# Minibinder mutations against a hydrogenase maturation protease

The target is a hydrogenase maturation protease from Synergistales.

Target sequence: MKVLVLGYGNPYRGDDGLGPLLAERVAQWLASLGEAAELWVGQQLLPELAEELVNHDVAIFCDASAVPLEDGFLLEELDISSDPEGLTLHSVSPQWLLGLAQSLAGRMPKACLLSVEGESFDFREGLTPRCEERAKAALQRFQIWWKNGNDSAVMI

Starting binder: NILRKIFAYVLVFGVRVVRRGEYEGAQDLLEEYLKERFDEEDKIFKEVLKKIKKLKKENSGDFEKFIEKVLKVIKELIKEEEQ

The predicted pose of the binder on its target:
């Protein structure tokens, strides 16, 4: 099983560093289970990542949310079952990339988006203490999602 | 499935131009970009290139509208092949 973990955000803009940080922690936890995941980190998602998605079975997107989240984080399973060709030139989101992967190869990975609500996006390094707590809770939610997804995985 | 690959690369090209704001000459660069990735002797790709050239001649220089028309044409060709 090939796993891709993608973290995006600007680590010099306060809590926007949640994306890259959370992706690193997800990849580290997967490695502790013996699951070697590929890690991609950048300031923003690139359209070329669709080619990487085609070559993986699972994709885990990690970012910061500038809007409130009820529990300070959200894990959302991403499922593009409709026509993916409604893509635009102006946004590259996880759904945009999955739609493009579907167009390229007629398939896409099982995917989730793990978002953590940021408090400050000021120009500085580091997370606020509250967002550190949110990131920990988000990782725990991901671990549940991962364990439940393994019950449905195809065994070879 | 060459049409779906062409569609995807046109999207990638379009997003990159829009993000960088590098519109000057971008309509002329699309054909070169695709030729680097597809065989010019492929019958389907040749037909797509003909349609791109026609759309470029008809376009008033609005890059985003040009790319949208190219994507629409390729989408229509995909529907014809899969029907």
């Amino acid at each position: 099983m090939k796993v891709l973990v993608l973290g995006y955000g600007n680590p010099y803009r306060g809590d926007d560093g949640l994306g890259p940080l959370l992706a690193e922690r997800v990849a580290q936890w997967l490695a502790s289970l013996g699951e070697a995941a590929e890690l991609w980190v950048g300031q923003q998602l690139l359209p070329e990542l669709a080619e990487e998605l085609v070559n993986h079975d699972v994709a885990i997107f990690c970012d910061a949310s500038a809007v409130p989240l009820e529990d300070g984080f959200l894990l959302e399973e991403l499922d593009i079952s409709s026509d993916p060709e409604g893509l635009t030139l102006h946004s590259v989101s996880p759904q945009w990339l999955l739609g493009l992967a579907q167009s390229l190869a007629g398939r896409m990975p099982k995917a989730c988006l793990l978002s953590v609500e940021g408090e400050s996006f000021d120009f500085r390094e580091g997370l606020t203490p509250r967002c550190e707590e949110r990131a920990k809770a988000a990782l725990q939610r991901f671990q549940i999602w991962w364990k439940n997804g393994n019950d449905s995985a195809v065994m070879i | 499935n060459i049409l779906r690959k062409i569609f995807a690369y046109v999207l990638v090209f379009g997003v990159r131009v829009v993000r960088r704001g590098e519109y000057e000459g971008a309509q002329d660069l699309l054909e070169e970009y695709l030729k680097e990735r597809f065989d010019e002797e492929d019958k389907i790709f040749k037909e797509v290139l003909k349609k791109i050239k026609k759309l470029k001649k008809e376009n008033s220089g609005d890059f985003e509208k040009f790319i949208e028309k190219v994507l629409k044409v390729i989408k229509e060709l995909i529907k014809e092949e899969e029907q």

All structures and binding outcomes here are predicted by computer, not measured.

## L11W/K75M

In the binder, Leu11 (helix 1) packs against target Leu87 and Leu100, while Lys75 (helix 4) forms salt bridges with target Asp83 and Glu85. What do tryptophan and methionine do here?

Result: The modelled interaction gets stronger, and this design becomes the parent for further mutations. Trp11 contacts target Leu87, Val92 and Trp96 and hydrogen-bonds to the Thr88 backbone; Met75 meets target Pro84. Added nonpolar contact may outweigh the lost salt bridges.

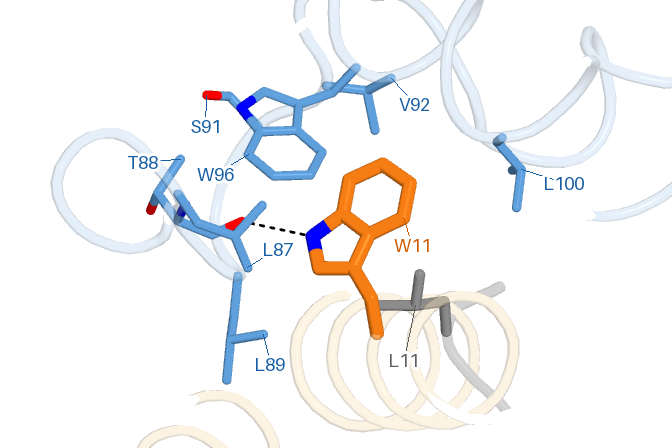
L11W near target Leu87, Thr88 and Trp96, with the old side chain gray, the new one orange and target residues blue. In every panel, a dashed line is a polar contact in that particular model; a bond that most other predictions lack is treated as absent in the text.

## K5R

Binder Lys5 grazes target Ser103 and Leu104. Does arginine make a difference?

Result: The swap is predicted to be tolerated without benefit, so the parent stays. Arg5 keeps the same charge and marginal contact.

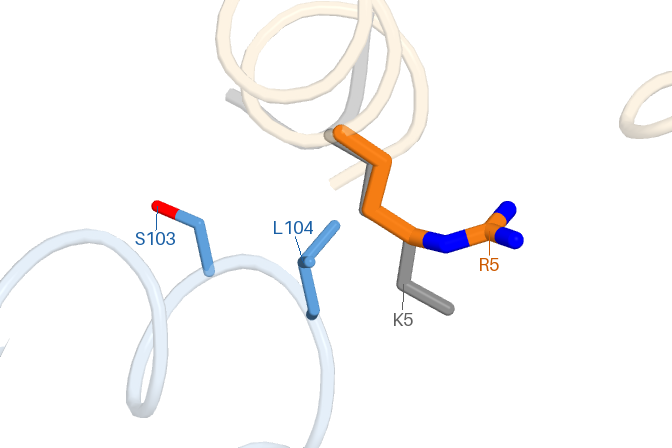
K5R beside target Ser103 and Leu104.

## A8I/V12M

On binder helix 1, Ala8 touches target Leu104, and Val12 touches target Pro47 and Leu100. How do larger side chains fare?

Result: They are predicted to destabilize the complex severely. No reliable binding arrangement emerges; crowding at either position is a possible cause.

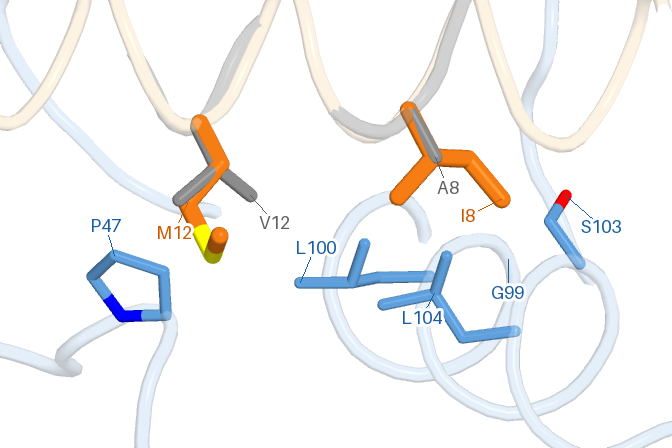
A8I/V12M overlaid on the parent's pose, near target Pro47, Leu100 and Leu104.

## R4I/E64D

Binder Arg4 brushes target Ser82 and Ser103; binder Glu64 contacts target Leu89 and hydrogen-bonds to His90. What follows from isoleucine and aspartate?

Result: This design is far inferior by the score, with its placement uncertain. The shorter aspartate might not reach the target histidine, though R4I could also be responsible.

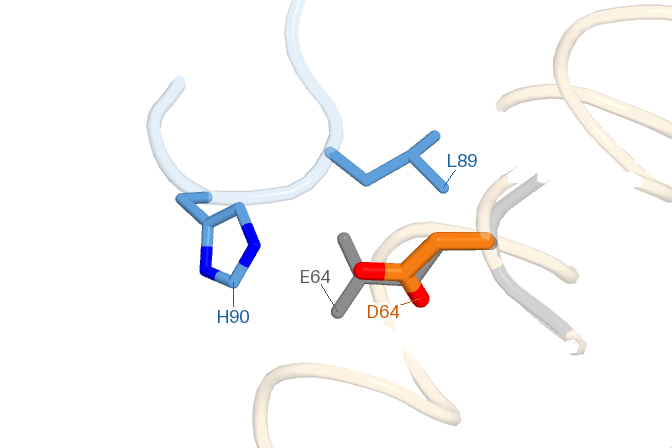
E64D overlaid on the parent's pose, near target Leu89 and His90.

## V18Y/I67V

Binder Val18 and Ile67 both rest on target Leu89, and Val18 also on His90. What if the first grows and the second shrinks?

Result: The pair is predicted to be highly damaging, and the binder cannot be placed reliably. Tyrosine may crowd this target loop, or valine may leave a gap.

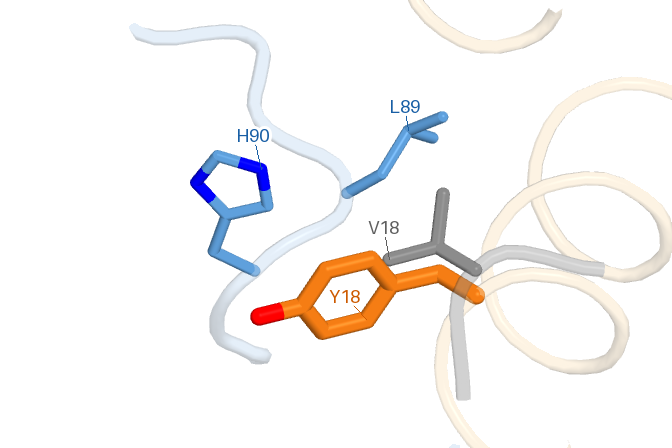
V18Y beside target Leu89 and His90.

## F7L/V12A

Binder Phe7 lies against target Leu87 and Trp96, and binder Val12 against Pro47 and Leu100. What does trimming both do?

Result: The modelled interaction gets much weaker. Leu7 scarcely reaches its target partners and Ala12 keeps only Pro47, suggesting an underfilled hydrophobic interface.

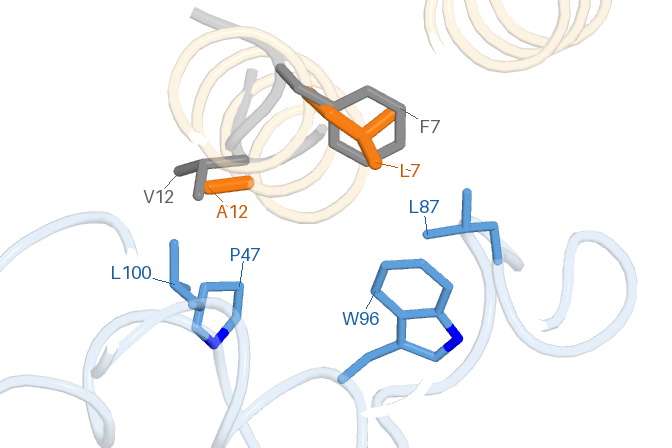
F7L/V12A near target Pro47, Leu87, Trp96 and Leu100.

## W11F/R19H

Binder Trp11 contacts target Leu87, Thr88, Val92 and Trp96; binder Arg19 touches target Leu46 and pairs with Glu48. How do phenylalanine and histidine compare?

Result: They are predicted to destabilize the complex greatly. Phe11 touches target Leu87, Leu89 and Leu100 without a hydrogen bond, and His19 reaches only target Gln44. Poorer fit at either site could explain it.

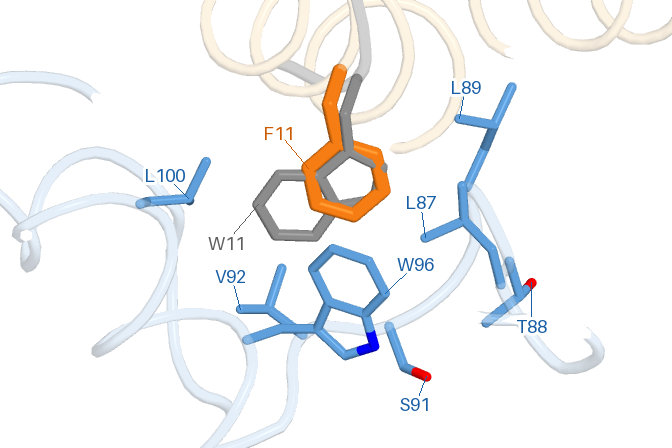
W11F among target Leu87, Thr88, Leu89 and Leu100.

## W11V/V18I

Binder Trp11 spans target Leu87, Val92 and Trp96, while binder Val18 meets Leu89 and His90. What happens with valine and isoleucine, respectively?

Result: The design is far inferior by the score and has no dependable docked structure. Valine is plausibly too short for the space tryptophan fills.

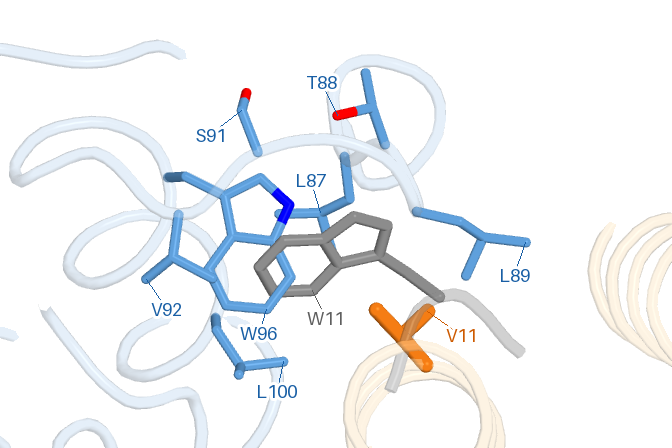
W11V near target Leu87, Val92 and Trp96.

## W11M/V12I

Binder Trp11 hydrogen-bonds to the target's Thr88 backbone, and binder Val12 sits on target Pro47 and Leu100. What do methionine and isoleucine bring?

Result: The pair is predicted to be advantageous, making this the new parent. Met11 contacts target Leu87, Leu89, Trp96 and Leu100, while Ile12 adds target Glu48. Good nonpolar fit apparently makes the hydrogen bond dispensable.

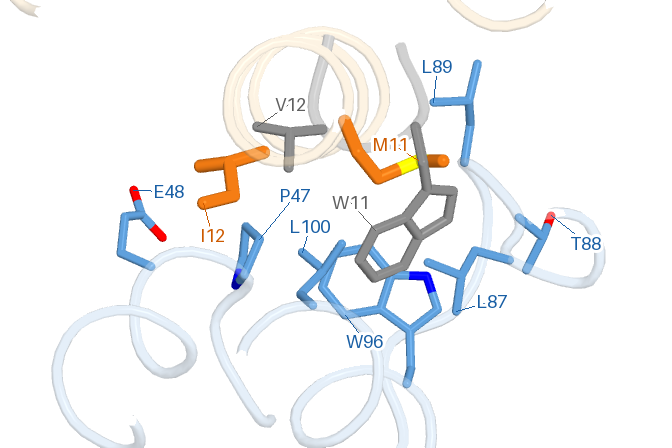
W11M/V12I near target Pro47, Glu48, Leu87 and Trp96.

## V15L/R20H

Binder Val15 nestles among target Pro47, Leu89 and Trp96; binder Arg20 has no lasting target contact. How do leucine and histidine fare?

Result: The modelled interaction becomes far weaker. Leu15 exchanges target Trp96 for Val92, and His20 skims target Glu48. Binder Tyr9 loses target Glu51, hinting that the extra bulk shifts helix 1.

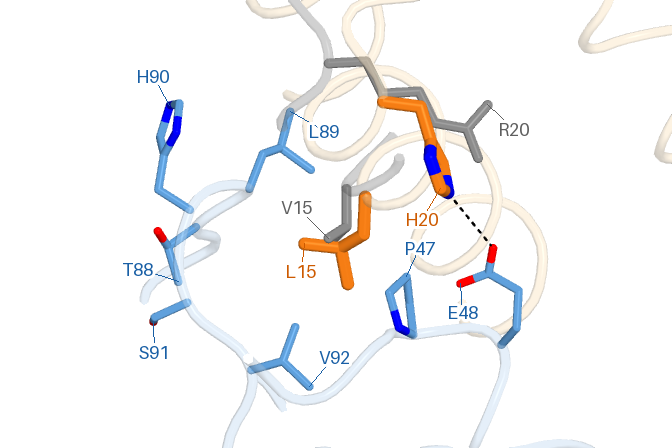
V15L/R20H near target Pro47, Glu48, Leu89 and Val92.

## F7W

Binder Phe7 now rests only on target Pro84. What does a larger ring do?

Result: It is predicted to stabilize the complex and is carried forward. Trp7 keeps Pro84 and adds target Leu87, Leu100 and Ser103. This lone mutation earns the credit, probably by covering more hydrophobic surface.

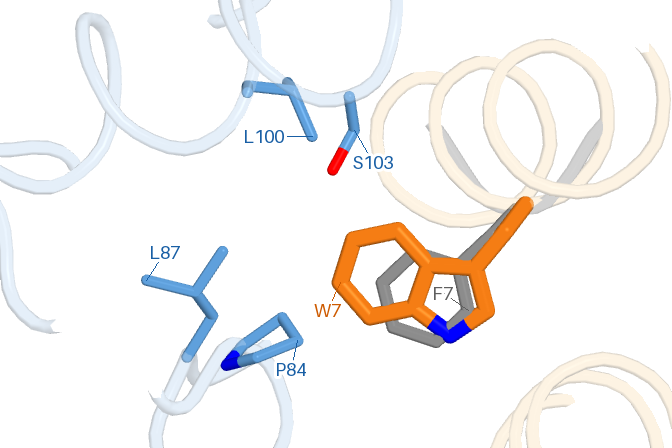
F7W among target Pro84, Leu87, Leu100 and Ser103.

## K5M/V15Y

Binder Lys5 leans on target Leu104, and binder Val15 on Pro47, Leu89 and Trp96. What is the effect of methionine and tyrosine?

Result: The combination is predicted to be severely damaging, leaving no trustworthy pose. Tyrosine probably overfills the valine's niche, although K5M is not tested alone.

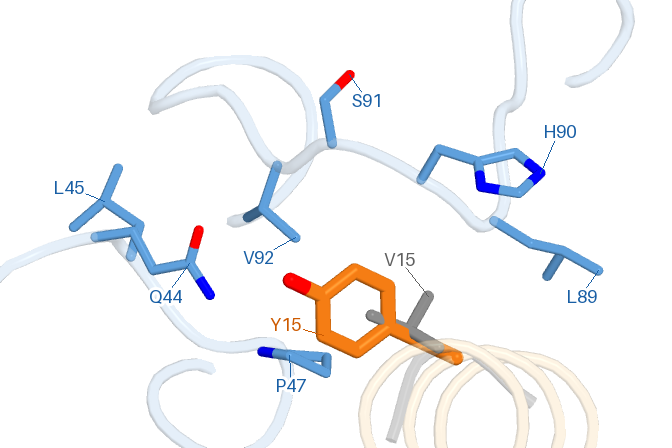
V15Y near target Pro47, Leu89 and Val92.

## K43E

Binder Lys43, in helix 3, makes no steady contact with the target. Does reversing its charge matter?

Result: The score is essentially unchanged, and the parent stays. Glu43 likewise lies outside the interface.

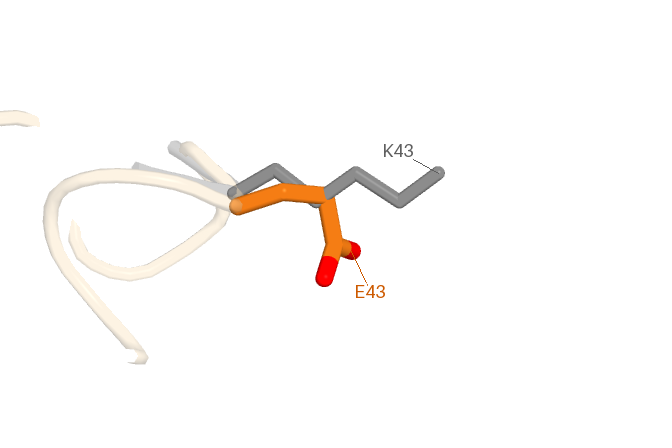
K43E, with no target residue close enough to draw.

## M75H/K79E

On binder helix 4, Met75 packs against target Glu85 and Lys79 forms a salt bridge with it. What do histidine and glutamate change?

Result: Both together are predicted to be tolerated, but are not kept. His75 only grazes the target and Glu79 loses contact, so this edge seems to contribute little.

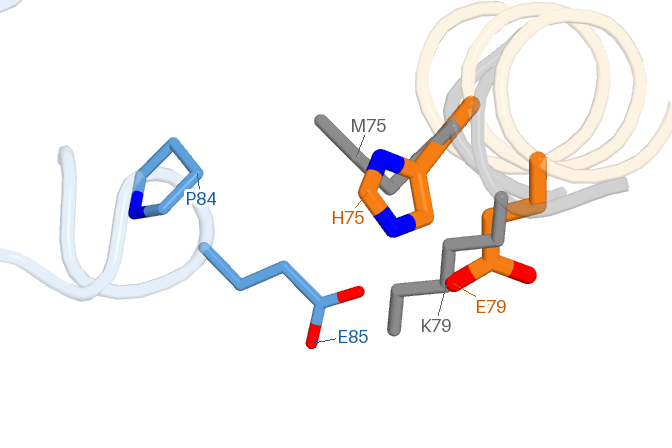
M75H/K79E near target Pro84 and Glu85.

## W7F/M11A

Binder Trp7 and Met11 share target Leu87 and Leu100, with Met11 also touching Trp96. What if both shrink?

Result: The modelled interaction weakens. Phe7 holds only target Pro84 and Leu87, and Ala11 only Leu100, which likely leaves the hydrophobic patch poorly covered.

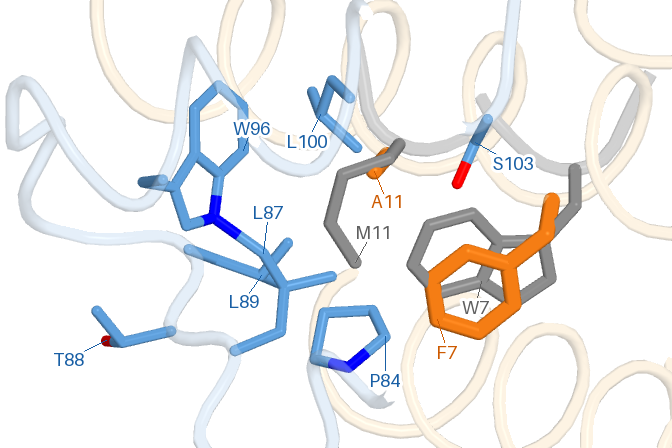
W7F/M11A near target Pro84, Leu87, Trp96 and Leu100.

## Y9L/R16E

Binder Tyr9 hydrogen-bonds to target Glu51 and touches Leu104; binder Arg16 forms a salt bridge with target Glu48. How do leucine and glutamate perform?

Result: They are predicted to destabilize the complex sharply. Leu9 retains only target Leu104, and Glu16 puts negative charge near target Glu48. Repulsion probably compounds the loss of both polar links.

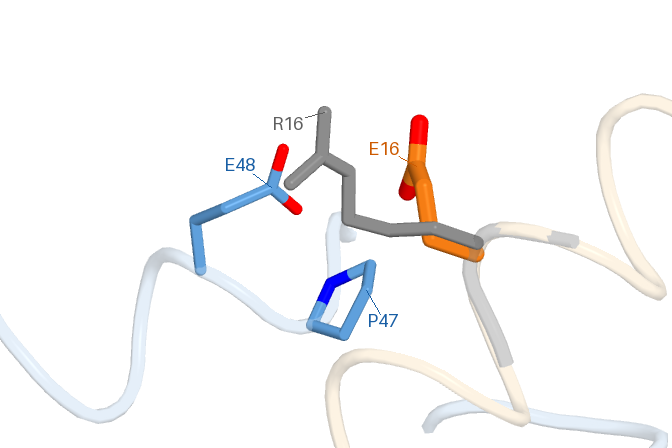
R16E beside target Pro47 and Glu48.

## V15R/R19T

Binder Val15 contacts target Pro47, Leu89 and Trp96. Binder Arg19 touches target Gln44 and Val92 and hydrogen-bonds to the Leu45 backbone. What if arginine takes position 15 and threonine position 19?

Result: This design is inferior by the score. Arg15 gains hydrogen bonds to the backbone of target Leu89 and His90, but Thr19 hardly reaches the target, and binder Tyr9 and Glu64 lose their hydrogen bonds. The losses seem to outweigh the gains.

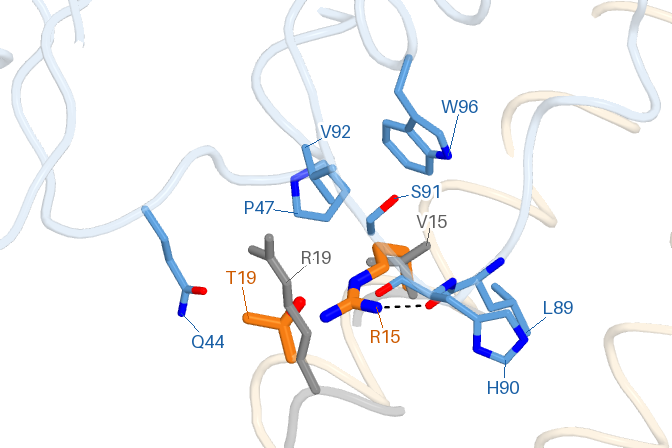
V15R/R19T near target Gln44, Pro47, Leu89 and His90.

## R4K/R19E

Binder Arg4 touches target Ser103, while binder Arg19 engages Gln44, Leu45 and Val92. What comes of lysine and glutamate?

Result: The pair is predicted to be damaging. Lys4 preserves its contact, whereas Glu19 only skims the target, making a short acid at position 19 the likelier cause.

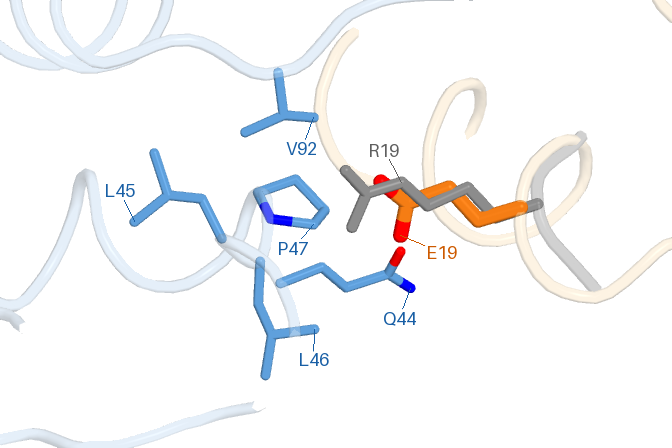
R19E near target Gln44, Leu45 and Val92.

## V18I/R19M

Binder Val18 now just brushes target Leu89 and His90, and binder Arg19 bonds to the target's Leu45 backbone. How do isoleucine and methionine fare?

Result: The design is superior by the score and is kept. Ile18 packs against target Leu89, Met19 against target Gln44 and Pro47, and binder Arg20 gains a salt bridge with target Glu48. Position 19 may need reach more than charge.

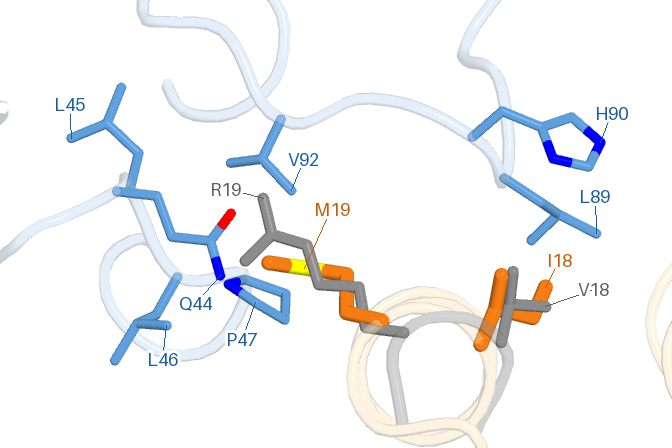
V18I/R19M near target Gln44, Pro47 and Leu89.

## What the predictions favor

The best design carries F7W/L11M/V12I/V18I/R19M/K75M. It is far superior to the start by the score, with a confidently modelled interface.

Its sequence: NILRKIWAYVMIFGVRVIMRGEYEGAQDLLEEYLKERFDEEDKIFKEVLKKIKKLKKENSGDFEKFIEKVLKVIMELIKEEEQ

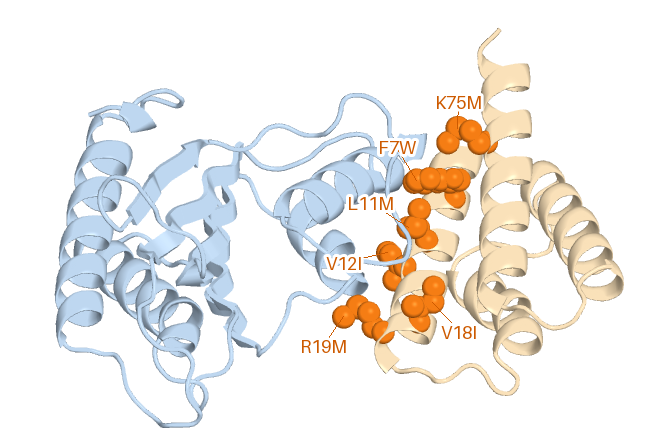
The whole complex, with the target pale blue, the binder pale orange and side chains that differ from the start as orange spheres.

Binder helix 1 carries most of the interface, covering target Pro47, Leu87, Leu89, Trp96 and Leu100. On that helix, the predictions favor tryptophan at 7, a long nonpolar side chain such as methionine at 11 and 19, isoleucine at 12 and 18, and compact Ala8 and Val15. Apart from Trp7, these preferences are inferred from paired mutations.

They also favor keeping binder Tyr9 by target Glu51, positive Arg16 and Arg20 by target Glu48, and Glu64 and Ile67 against the target's Leu89–His90 loop. Binder positions 43, 75 and 79 appear permissive.

The changes to avoid in the binder, by these predictions, are shrinking 7, 11 or 12 to short side chains, enlarging 8 or 15, placing tyrosine at 18, and putting an acid at 16 or 19.